# Substitutions in a minibinder against a Rhizobium oxidoreductase

Target, an oxidoreductase from Rhizobium (possibly a single domain of it): MALINQLGYEIPDRWIYPAAGEHGSFAAFHVGSVDIIERLDAAPVCGRPTGVLLNSESPLGVVAELLERIDLIVVPFAKLRDGRGFTLARALRGQHGYMGDVRAIGDLLPDQLQLLVQCGFTSIVLPPNHPASQWRPAQLPTSGAAVQPKPLLQRLVRRSQ

Starting binder, 63 residues in four helices: SEALEELVEIARAFLFKYLPRSSRAIVEEYGDEEDEETEEYYLSVASIYSPEIEAAWNALKAQ

Folding the sequences together gives this model.
Amino acid sequence: MALINQLGYEIPDRWIYPAAGEHGSFAAFHVGSVDIIERLDAAPVCGRPTGVLLNSESPLGVVAELLERIDLIVVPFAKLRDGRGFTLARALRGQHGYMGDVRAIGDLLPDQLQLLVQCGFTSIVLPPNHPASQWRPAQLPTSGAAVQPKPLLQRLVRRSQ
Amino acid sequence: SEALEELVEIARAFLFKYLPRSSRAIVEEYGDEEDEETEEYYLSVASIYSPEIEAAWNALKAQ
């Protein structure tokens, strides 16, 4: 499968992901499932390139104390309407200050590239049906704060009180 | 609630305008019928881009 960076350019993938239903390992350039995180916690600190695959239900607290040792965090997108991966990446960058590579994998579409980057993703493993040429940075709206009227918030919140 | 239903529709319209390919794929796979999982998706993703939608949703949840 192809790997792209946050600008949409294809880059080499050196990492080995666990097969479906398997946990992988924390060997150099191997991605290990968060479900076996205790094996990383128990291992000696040695600077080996370390990758962790989250599951979309795990709280980040299980990896928080190990973030300094992790070079790659892989965030799965199990289905199109599962927005939990976006929330995980935002929490990694904002709440936990994670500075490593945050990688999206799974059920993704090319028009989500800018959304992923804004959440803090730095690389994407492409689904086979969407080759790298389909992934262009899209111009998404600014937050709307500069031009937004206030009536939406005032109307919805005040009337519901 | 009526206010929440209206916000869901606003969030959905926002996503169809700015993420049309992924929004159409959601409808094709899960249907256009409302359910909690699809509604939460619309609200969650639209909130990433729209502070106005985020603030409205947070205020409604506080009630």
């Amino acid at each position: 499968m192809a790997l792209i960076n946050q600008l949409g350019y294809e880059i080499p993938d050196r990492w080995i992901y666990p097969a479906a239903g398997e946990h992988g390992s924390f060997a150099a350039f191997h991605v290990g499932s968060v479900d076996i995180i205790e094996r990383l916690d128990a291992a000696p600190v040695c600077g080996r390139p370390t990758g962790v695959l989250l599951n979309s239900e795990s709280p980040l607290g299980v990896v928080a104390e190990l973030l300094e040792r992790i070079d790659l965090i892989v965030v799965p997108f199990a289905k199109l309407r599962d927005g939990r991966g976006f929330t995980l990446a935002r929490a990694l960058r904002g709440q936990h200050g994670y500075m490593g590579d945050v990688r999206a994998i799974g059920d993704l579409l090319p028009d989500q590239l800018q959304l992923l980057v804004q959440c803090g993703f730095t690389s994407i493993v492409l689904p086979p049906n969407h080759p790298a040429s389909q992934w262009r940075p899209a111009q998404l709206p600014t937050s709307g704060a500069a031009v937004q009227p206030k009536p939406l918030l005032q109307r919805l919140v005040r009337r519901s009180q | 609630s009526e206010a929440l239903e209206e916000l869901v529709e606003i969030a959905r319209a926002f996503l169809f305008k700015y993420l049309p390919r992924s929004s159409r794929a959601i409808v094709e796979e899960y249907g256009d019928e409302e359910d909690e999982e699809t509604e939460e998706y619309y609200l969650s993703v639209a909130s990433i881009y729209s502070p106005e939608i985020e603030a409205a949703w947070n205020a409604l949840k506080a009630q």

## The site

The structures and outcomes here are all computed, with no measurement of affinity behind them. Residues numbered up to 63 in this text are the binder's, and those from 79 upward are the target's.

The target presents a basic loop at K79 and R81, met by binder I26, Y30, D35, E37, T38 and Y41. Its acidic D111 lies against binder L19, R21 and S22. A largely nonpolar patch, made of F86, L115 and C119 and bordered by R90, receives V45, I48 and Y49 from helix 3. Target L140 and P141 touch binder Y18, while the target's C-terminal helix, L152 to S160, meets both ends of the binder.

Each trial is compared with its parent, the best design up to that point.

## Trial 1: E6A/F16L

E6A/F16L, both in helix 1, scores about level with the parent and is not kept. E6 forms a salt bridge with target R155 and rests against L156, and alanine does neither. Position 16 has no lasting contact with either side chain. Some nonpolar contacts elsewhere also lapse, while I48 gains target Q118. The salt bridge appears dispensable, unless F16L masks its loss.

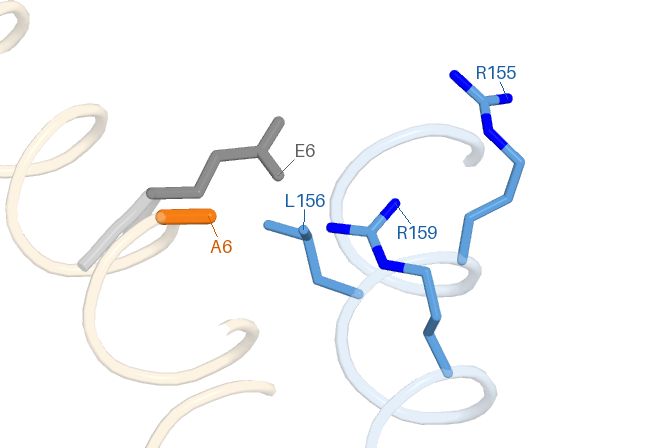
E6A beside target R155, L156 and R159, with the old side chain in gray, the new one in orange and target residues in blue. The close-ups each come from a single predicted structure, whose polar contacts are dashed; the text counts only contacts that most of the models share.

## Trial 2: R21E

R21E is expected to be a weaker binder than the parent and is dropped. Near the start of helix 2, R21 lies against target P110 and D111, and hydrogen bonds to Q134 and, through its backbone, to D111. The variant cannot be placed reliably on the target. Repulsion between the new carboxylate and D111 is a likely cause.

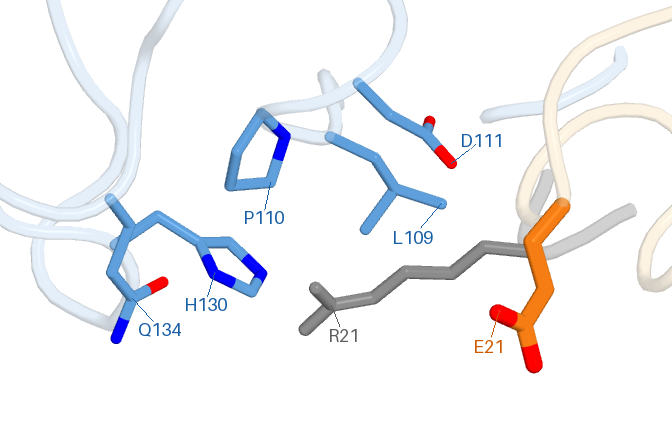
R21E with target L109, P110, D111, H130 and Q134.

## Trial 3: E6L

E6L scores below the parent, which stays. Leucine cannot reproduce the salt bridge to target R155, and the modelled complex is too uncertain to show what it does instead. Since alanine gives up that bridge at no evident cost in trial 1, leucine's nonpolar bulk is a more plausible problem than the missing charge.

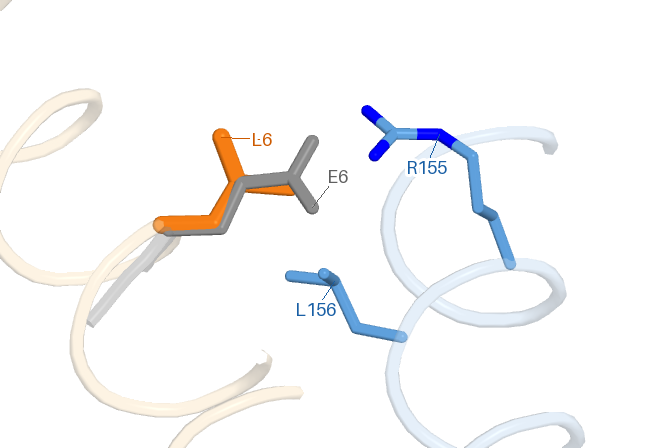
E6L overlaid on the parent's pose, near target R155 and L156.

## Trial 4: I26K/Y41F

With I26K/Y41F, the design is expected to be a weaker binder and is set aside. In the parent, I26 of helix 2 touches target L80 and R81, and Y41 of helix 3 also lies against R81. The variant has no dependable placement. Lysine would bring positive charge to a basic loop, and phenylalanine removes a hydroxyl, but their effects cannot be separated.

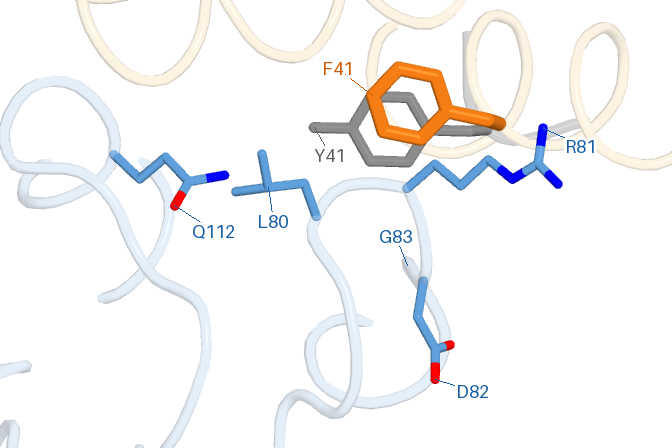
Y41F superimposed on the parent's pose, with target L80, R81, D82, G83 and Q112.

## Trial 5: Y18R

Y18R scores below the parent and is discarded. The tyrosine in helix 1 rests on target L140 and P141, nonpolar partners well suited to an aromatic ring. A flexible, charged arginine probably covers them less well, although its actual position is unresolved.

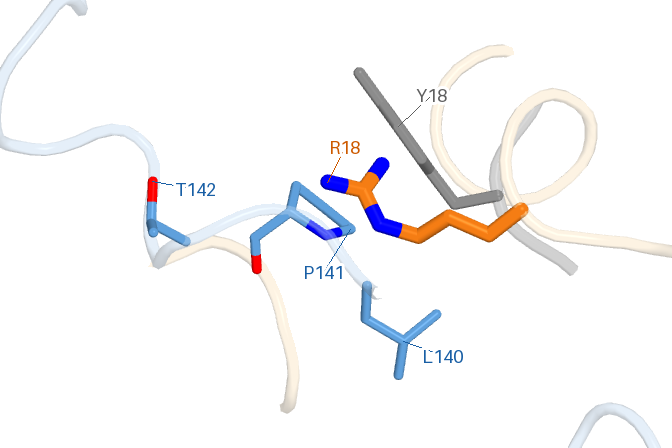
Y18R laid over the parent's pose, beside target L140, P141 and T142.

## Trial 6: I48V/Y49L

I48V/Y49L scores far above the parent and replaces it. Both helix 3 side chains become smaller. V48 retains target R90, L115 and C119 but no longer reaches F86. L49 still touches L115, while giving up the tyrosine's contact with L140 and its hydrogen bond to the L115 backbone. Elsewhere, E52 moves from target L152 to L153, and the E6 salt bridge lapses.

Lost contacts do not explain so large a gain. Smaller aliphatic residues may let the helix settle more comfortably on the nonpolar patch, but neither substitution can be credited alone.

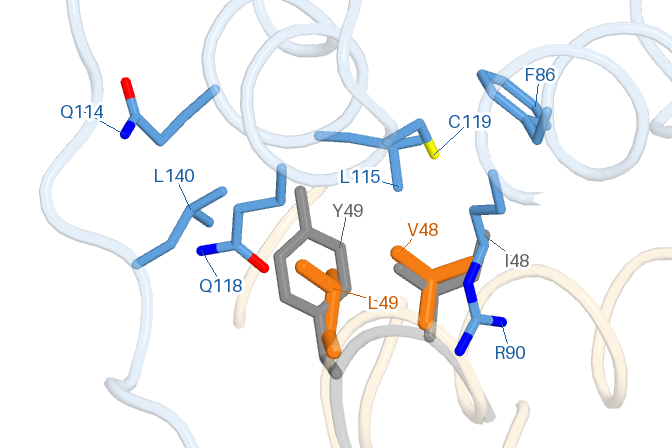
I48V/Y49L among target F86, R90, L115, Q118, C119 and L140.

## Trial 7: P20A/S22T

P20A/S22T is expected to be a much weaker binder and goes no further. At the start of helix 2, P20 only grazes target D111, whereas S22 hydrogen bonds to it through both backbone and side chain and touches Q112. No trustworthy complex emerges for the variant. Threonine's extra methyl could crowd these bonds, or losing proline could loosen the turn that presents them.

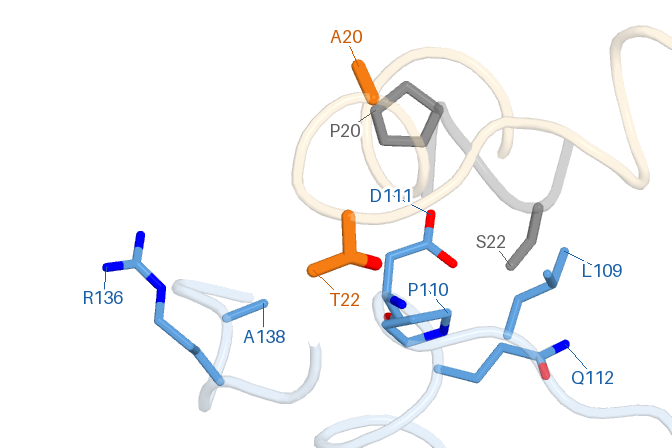
P20A/S22T overlaid on the parent's pose, near target L109, P110, D111 and Q112.

## Trial 8: V48T

V48T scores below the parent, so valine stays. Threonine has nearly the same shape, with a hydroxyl replacing a methyl. It hydrogen bonds to target R90 and retains L115, but loses C119. The new bond apparently fails to repay the cost of putting a polar group on a mostly nonpolar surface.

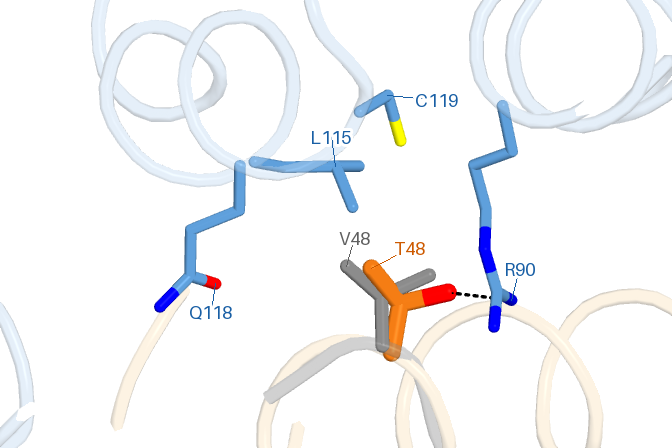
V48T with target R90, L115, Q118 and C119.

## Trial 9: Y41M

Y41M is expected to give a weaker binder and is not adopted. Methionine still lies against target R81, but I26 loses its own contact with that arginine, and I10 parts from target L152. A flat, rigid ring may support R81 and its surroundings better than a flexible chain can.

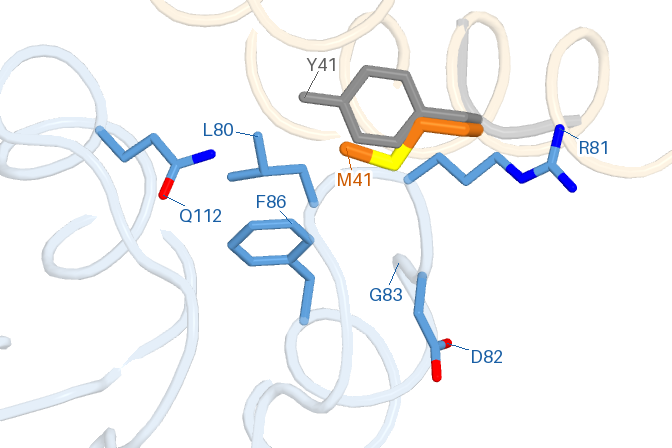
Y41M beside target R81, G83, F86 and Q112.

## Trial 10: R21E

Made on the parent carrying V48 and L49, R21E scores far below it and is dropped. Here R21 hydrogen bonds to target H130 in addition to its contacts with P110, D111 and Q134. The glutamate variant again has no reliable placement, consistent with an acid being unwelcome beside D111.

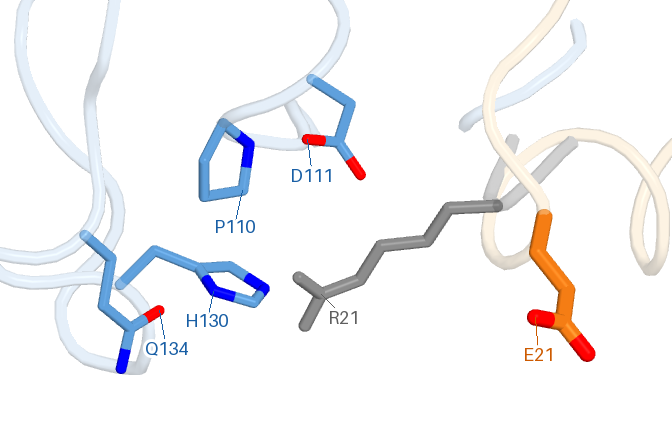
R21E with target P110, D111, H130 and Q134.

## Trial 11: S44I

S44I is expected to be a much stronger binder and becomes the parent. The serine in helix 3 makes no persistent contact, whereas isoleucine reaches target G83 and F86. A turn away, V48 also gains Q118. Glycine leaves room for an incoming side chain and phenylalanine offers a hydrophobic face, so the gain probably comes from burying more nonpolar surface.

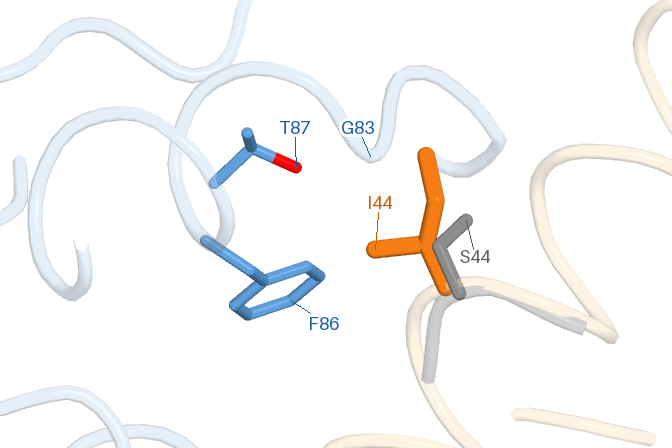
S44I beside target G83, F86 and T87.

## Trial 12: E37R/Y41V

E37R/Y41V scores far below the parent, and neither substitution is kept. E37 in helix 3 forms salt bridges with target K79 and R81, while Y41 lies against R81 and hydrogen bonds to Q112. The variant's binding mode is uncertain. Arginine would turn attraction into repulsion, and valine lacks tyrosine's reach and hydroxyl, so either or both may be responsible.

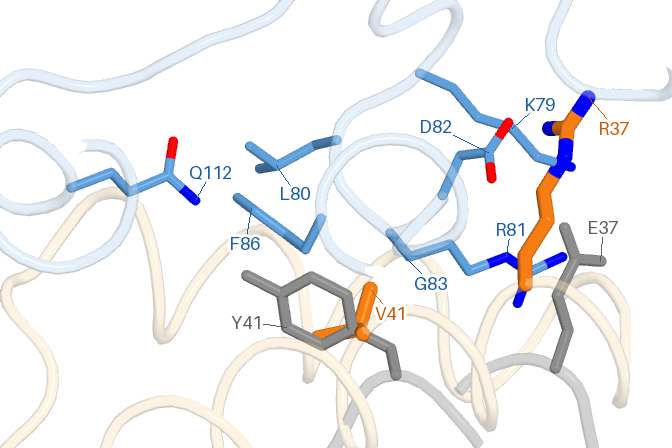
E37R/Y41V superimposed on the parent's pose, with target K79, R81, G83, F86 and Q112.

## Trial 13: E9R

E9R scores about the same as the parent, which is retained. Neither side chain at this helix 1 position engages the target steadily, which probably explains why reversing the charge matters little. At the binder's other end, A59 loses target V157 and Q63 loses its hydrogen bond to S160, without evident cost.

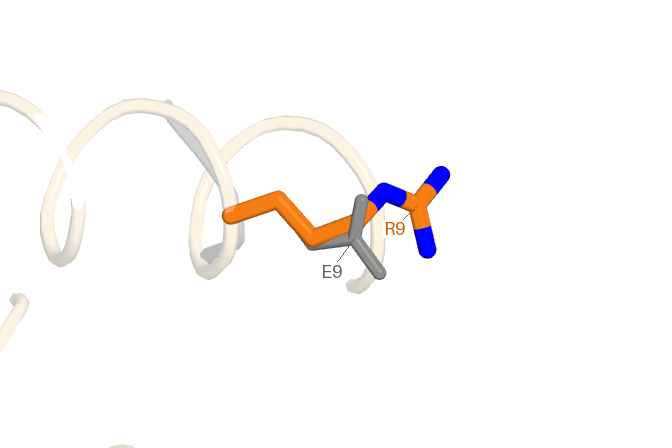
E9R, with no target residue near enough to draw.

## Trial 14: E52F

A much weaker binder is expected from E52F, so the parent stands. E52 in helix 4 touches target L153. Although a leucine might seem a good partner for phenylalanine, the ring finds no stable contact. The binder shifts, separating E6 from target L156, Y18 from P141 and I44 from F86. The penalty may reflect this wider disturbance.

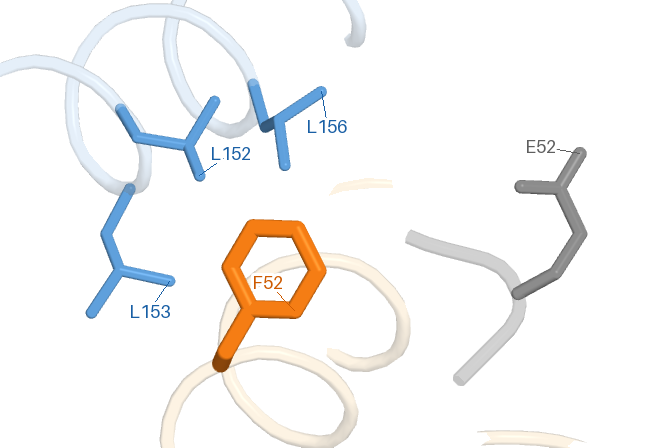
E52F near target L152, L153 and L156, with the parent laid onto the variant's pose.

## Trial 15: F14W/L19Q

F14W/L19Q scores below the parent and is set aside. In helix 1, F14 touches target P141, whereas the larger tryptophan meets A146 and Q148. In the following loop, L19 rests against target D111, and glutamine instead hydrogen bonds to that residue's backbone. Both positions exchange one interaction for another, and the contacts do not reveal which exchange is costly.

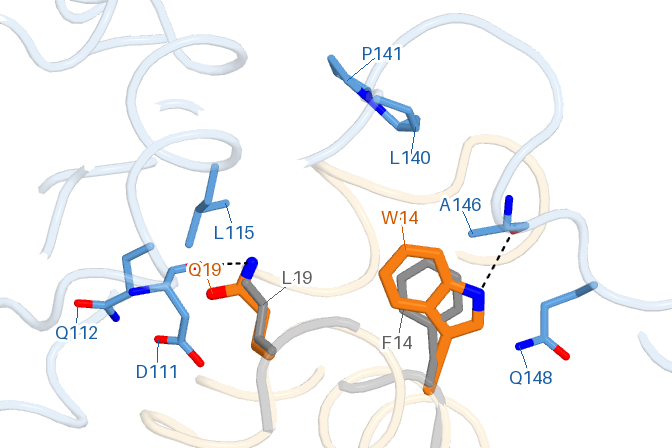
F14W/L19Q with target D111, Q112, P141, A146 and Q148.

## Trial 16: F14L

F14L scores above the parent and is carried forward. Leucine gives up target P141 and makes no regular contact of its own. However, L49 gains P141 while leaving L115, Y41 reaches G83, and E6 recovers its salt bridge with R155. The benefit therefore seems indirect, with a smaller residue perhaps leaving room for the rest of the interface to adjust.

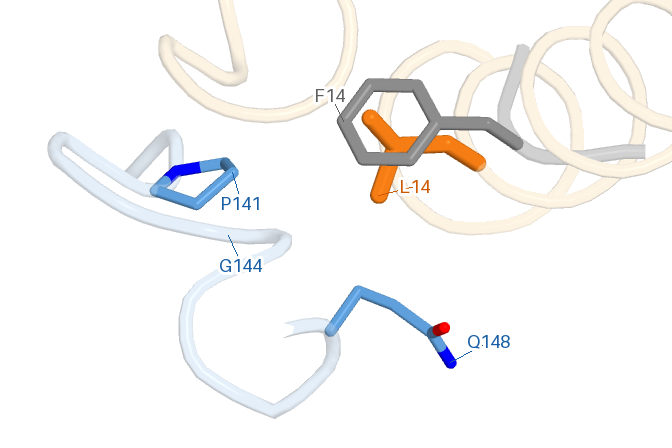
F14L near target P141, G144 and Q148.

## Trial 17: R21Q

R21Q leaves the expected binding strength essentially unchanged, and the parent keeps arginine. Glutamine loses target P110 and the hydrogen bonds to H130 and Q134. It preserves the bond from its own backbone to D111, adds one to the D111 backbone and touches L109. Positive charge thus appears optional here, which suggests that R21E suffers mainly from introducing a negative one.

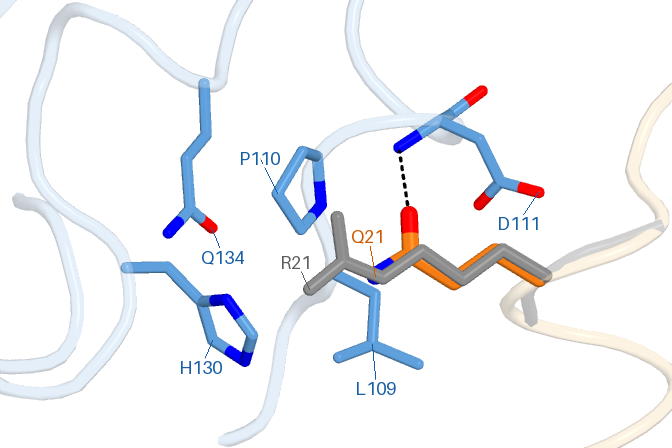
R21Q among target L109, P110, D111, H130 and Q134.

## Trial 18: L49R

L49R scores far below the parent and is discarded. Leucine lies against target L140 and P141, of which arginine retains only L140. The binder changes position: P20, S23 and I26 find new partners, but L19 loses target D111, and R21 loses both P110 and its backbone bond to D111. A long, charged side chain probably cannot fit this nonpolar spot without displacing the binder.

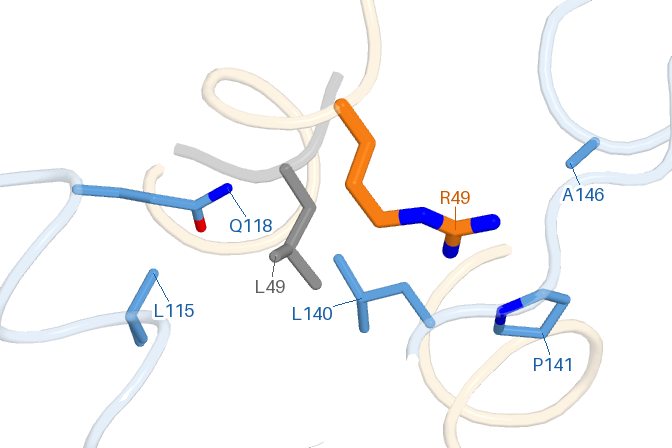
L49R with target L115, Q118, L140, P141 and A146.

## Trial 19: Q63L

Q63L is expected to be a far weaker binder and is not kept. The binder's terminal glutamine hydrogen bonds to target S160 and the backbone of V157. A leucine side chain can do neither, and the variant cannot be positioned with confidence. Loss of a polar anchor is plausible, though the S160 bond disappears harmlessly in trial 13 and is unlikely to be the whole explanation.

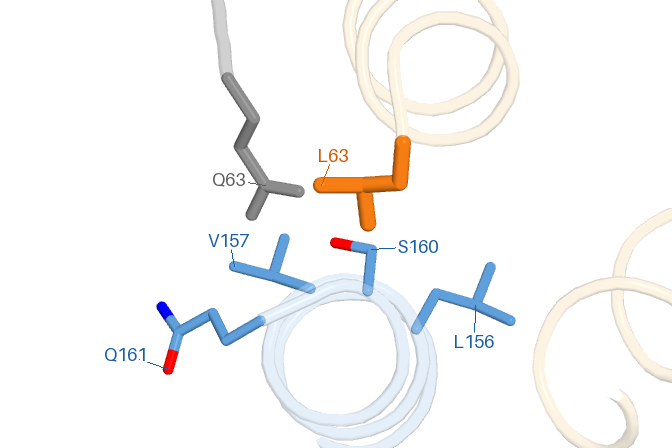
Q63L overlaid on the parent's pose, beside target L156, V157, S160 and Q161.

## The resulting design

The best design carries F14L/S44I/I48V/Y49L. It scores far above the starting binder, and its interface is predicted with confidence.

Final sequence: SEALEELVEIARALLFKYLPRSSRAIVEEYGDEEDEETEEYYLIVASVLSPEIEAAWNALKAQ

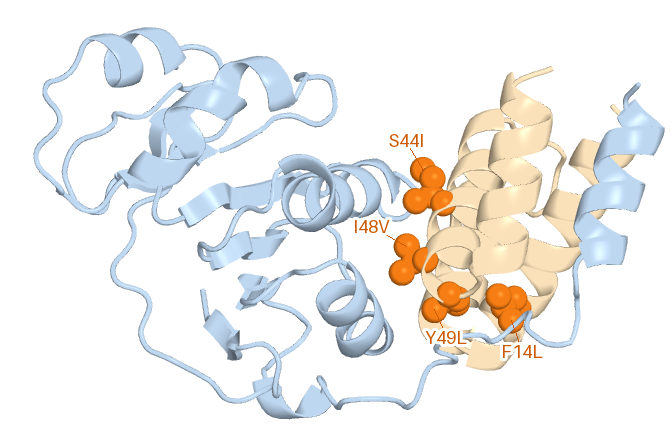
The whole final complex, with the target in pale blue, the binder in pale orange and side chains that differ from the start as orange spheres.

## What this target wants from a binder

The predictions favor aliphatic side chains along binder helix 3: isoleucine at 44 against target G83 and F86, valine at 48 against L115 and C119, and leucine at 49 beside L140 and P141. The evidence for introducing the last two comes only from the pair. V45 shares this surface but is untested. Tyrosine is preferred to arginine at 18 and to methionine at 41, and leucine to phenylalanine at 14.

Around this core, the favored designs match the target's polar groups. Binder D35 and E37 face the basic loop, S22 and the backbone of residue 21 hydrogen bond to target D111, and Q63 bonds to the target's C-terminal helix. Either arginine or glutamine serves at 21.

The predictions argue against an acid at 21, threonine at 48, arginine at 49, leucine at 6 or 63, and phenylalanine at 52. Positive charge facing target K79 and R81, and changes to binder P20 and S22, also look unfavorable, though only paired substitutions test them. Added hydrophobic bulk is favored where a nonpolar surface has room to receive it, as at position 44, and should not be assumed to help elsewhere.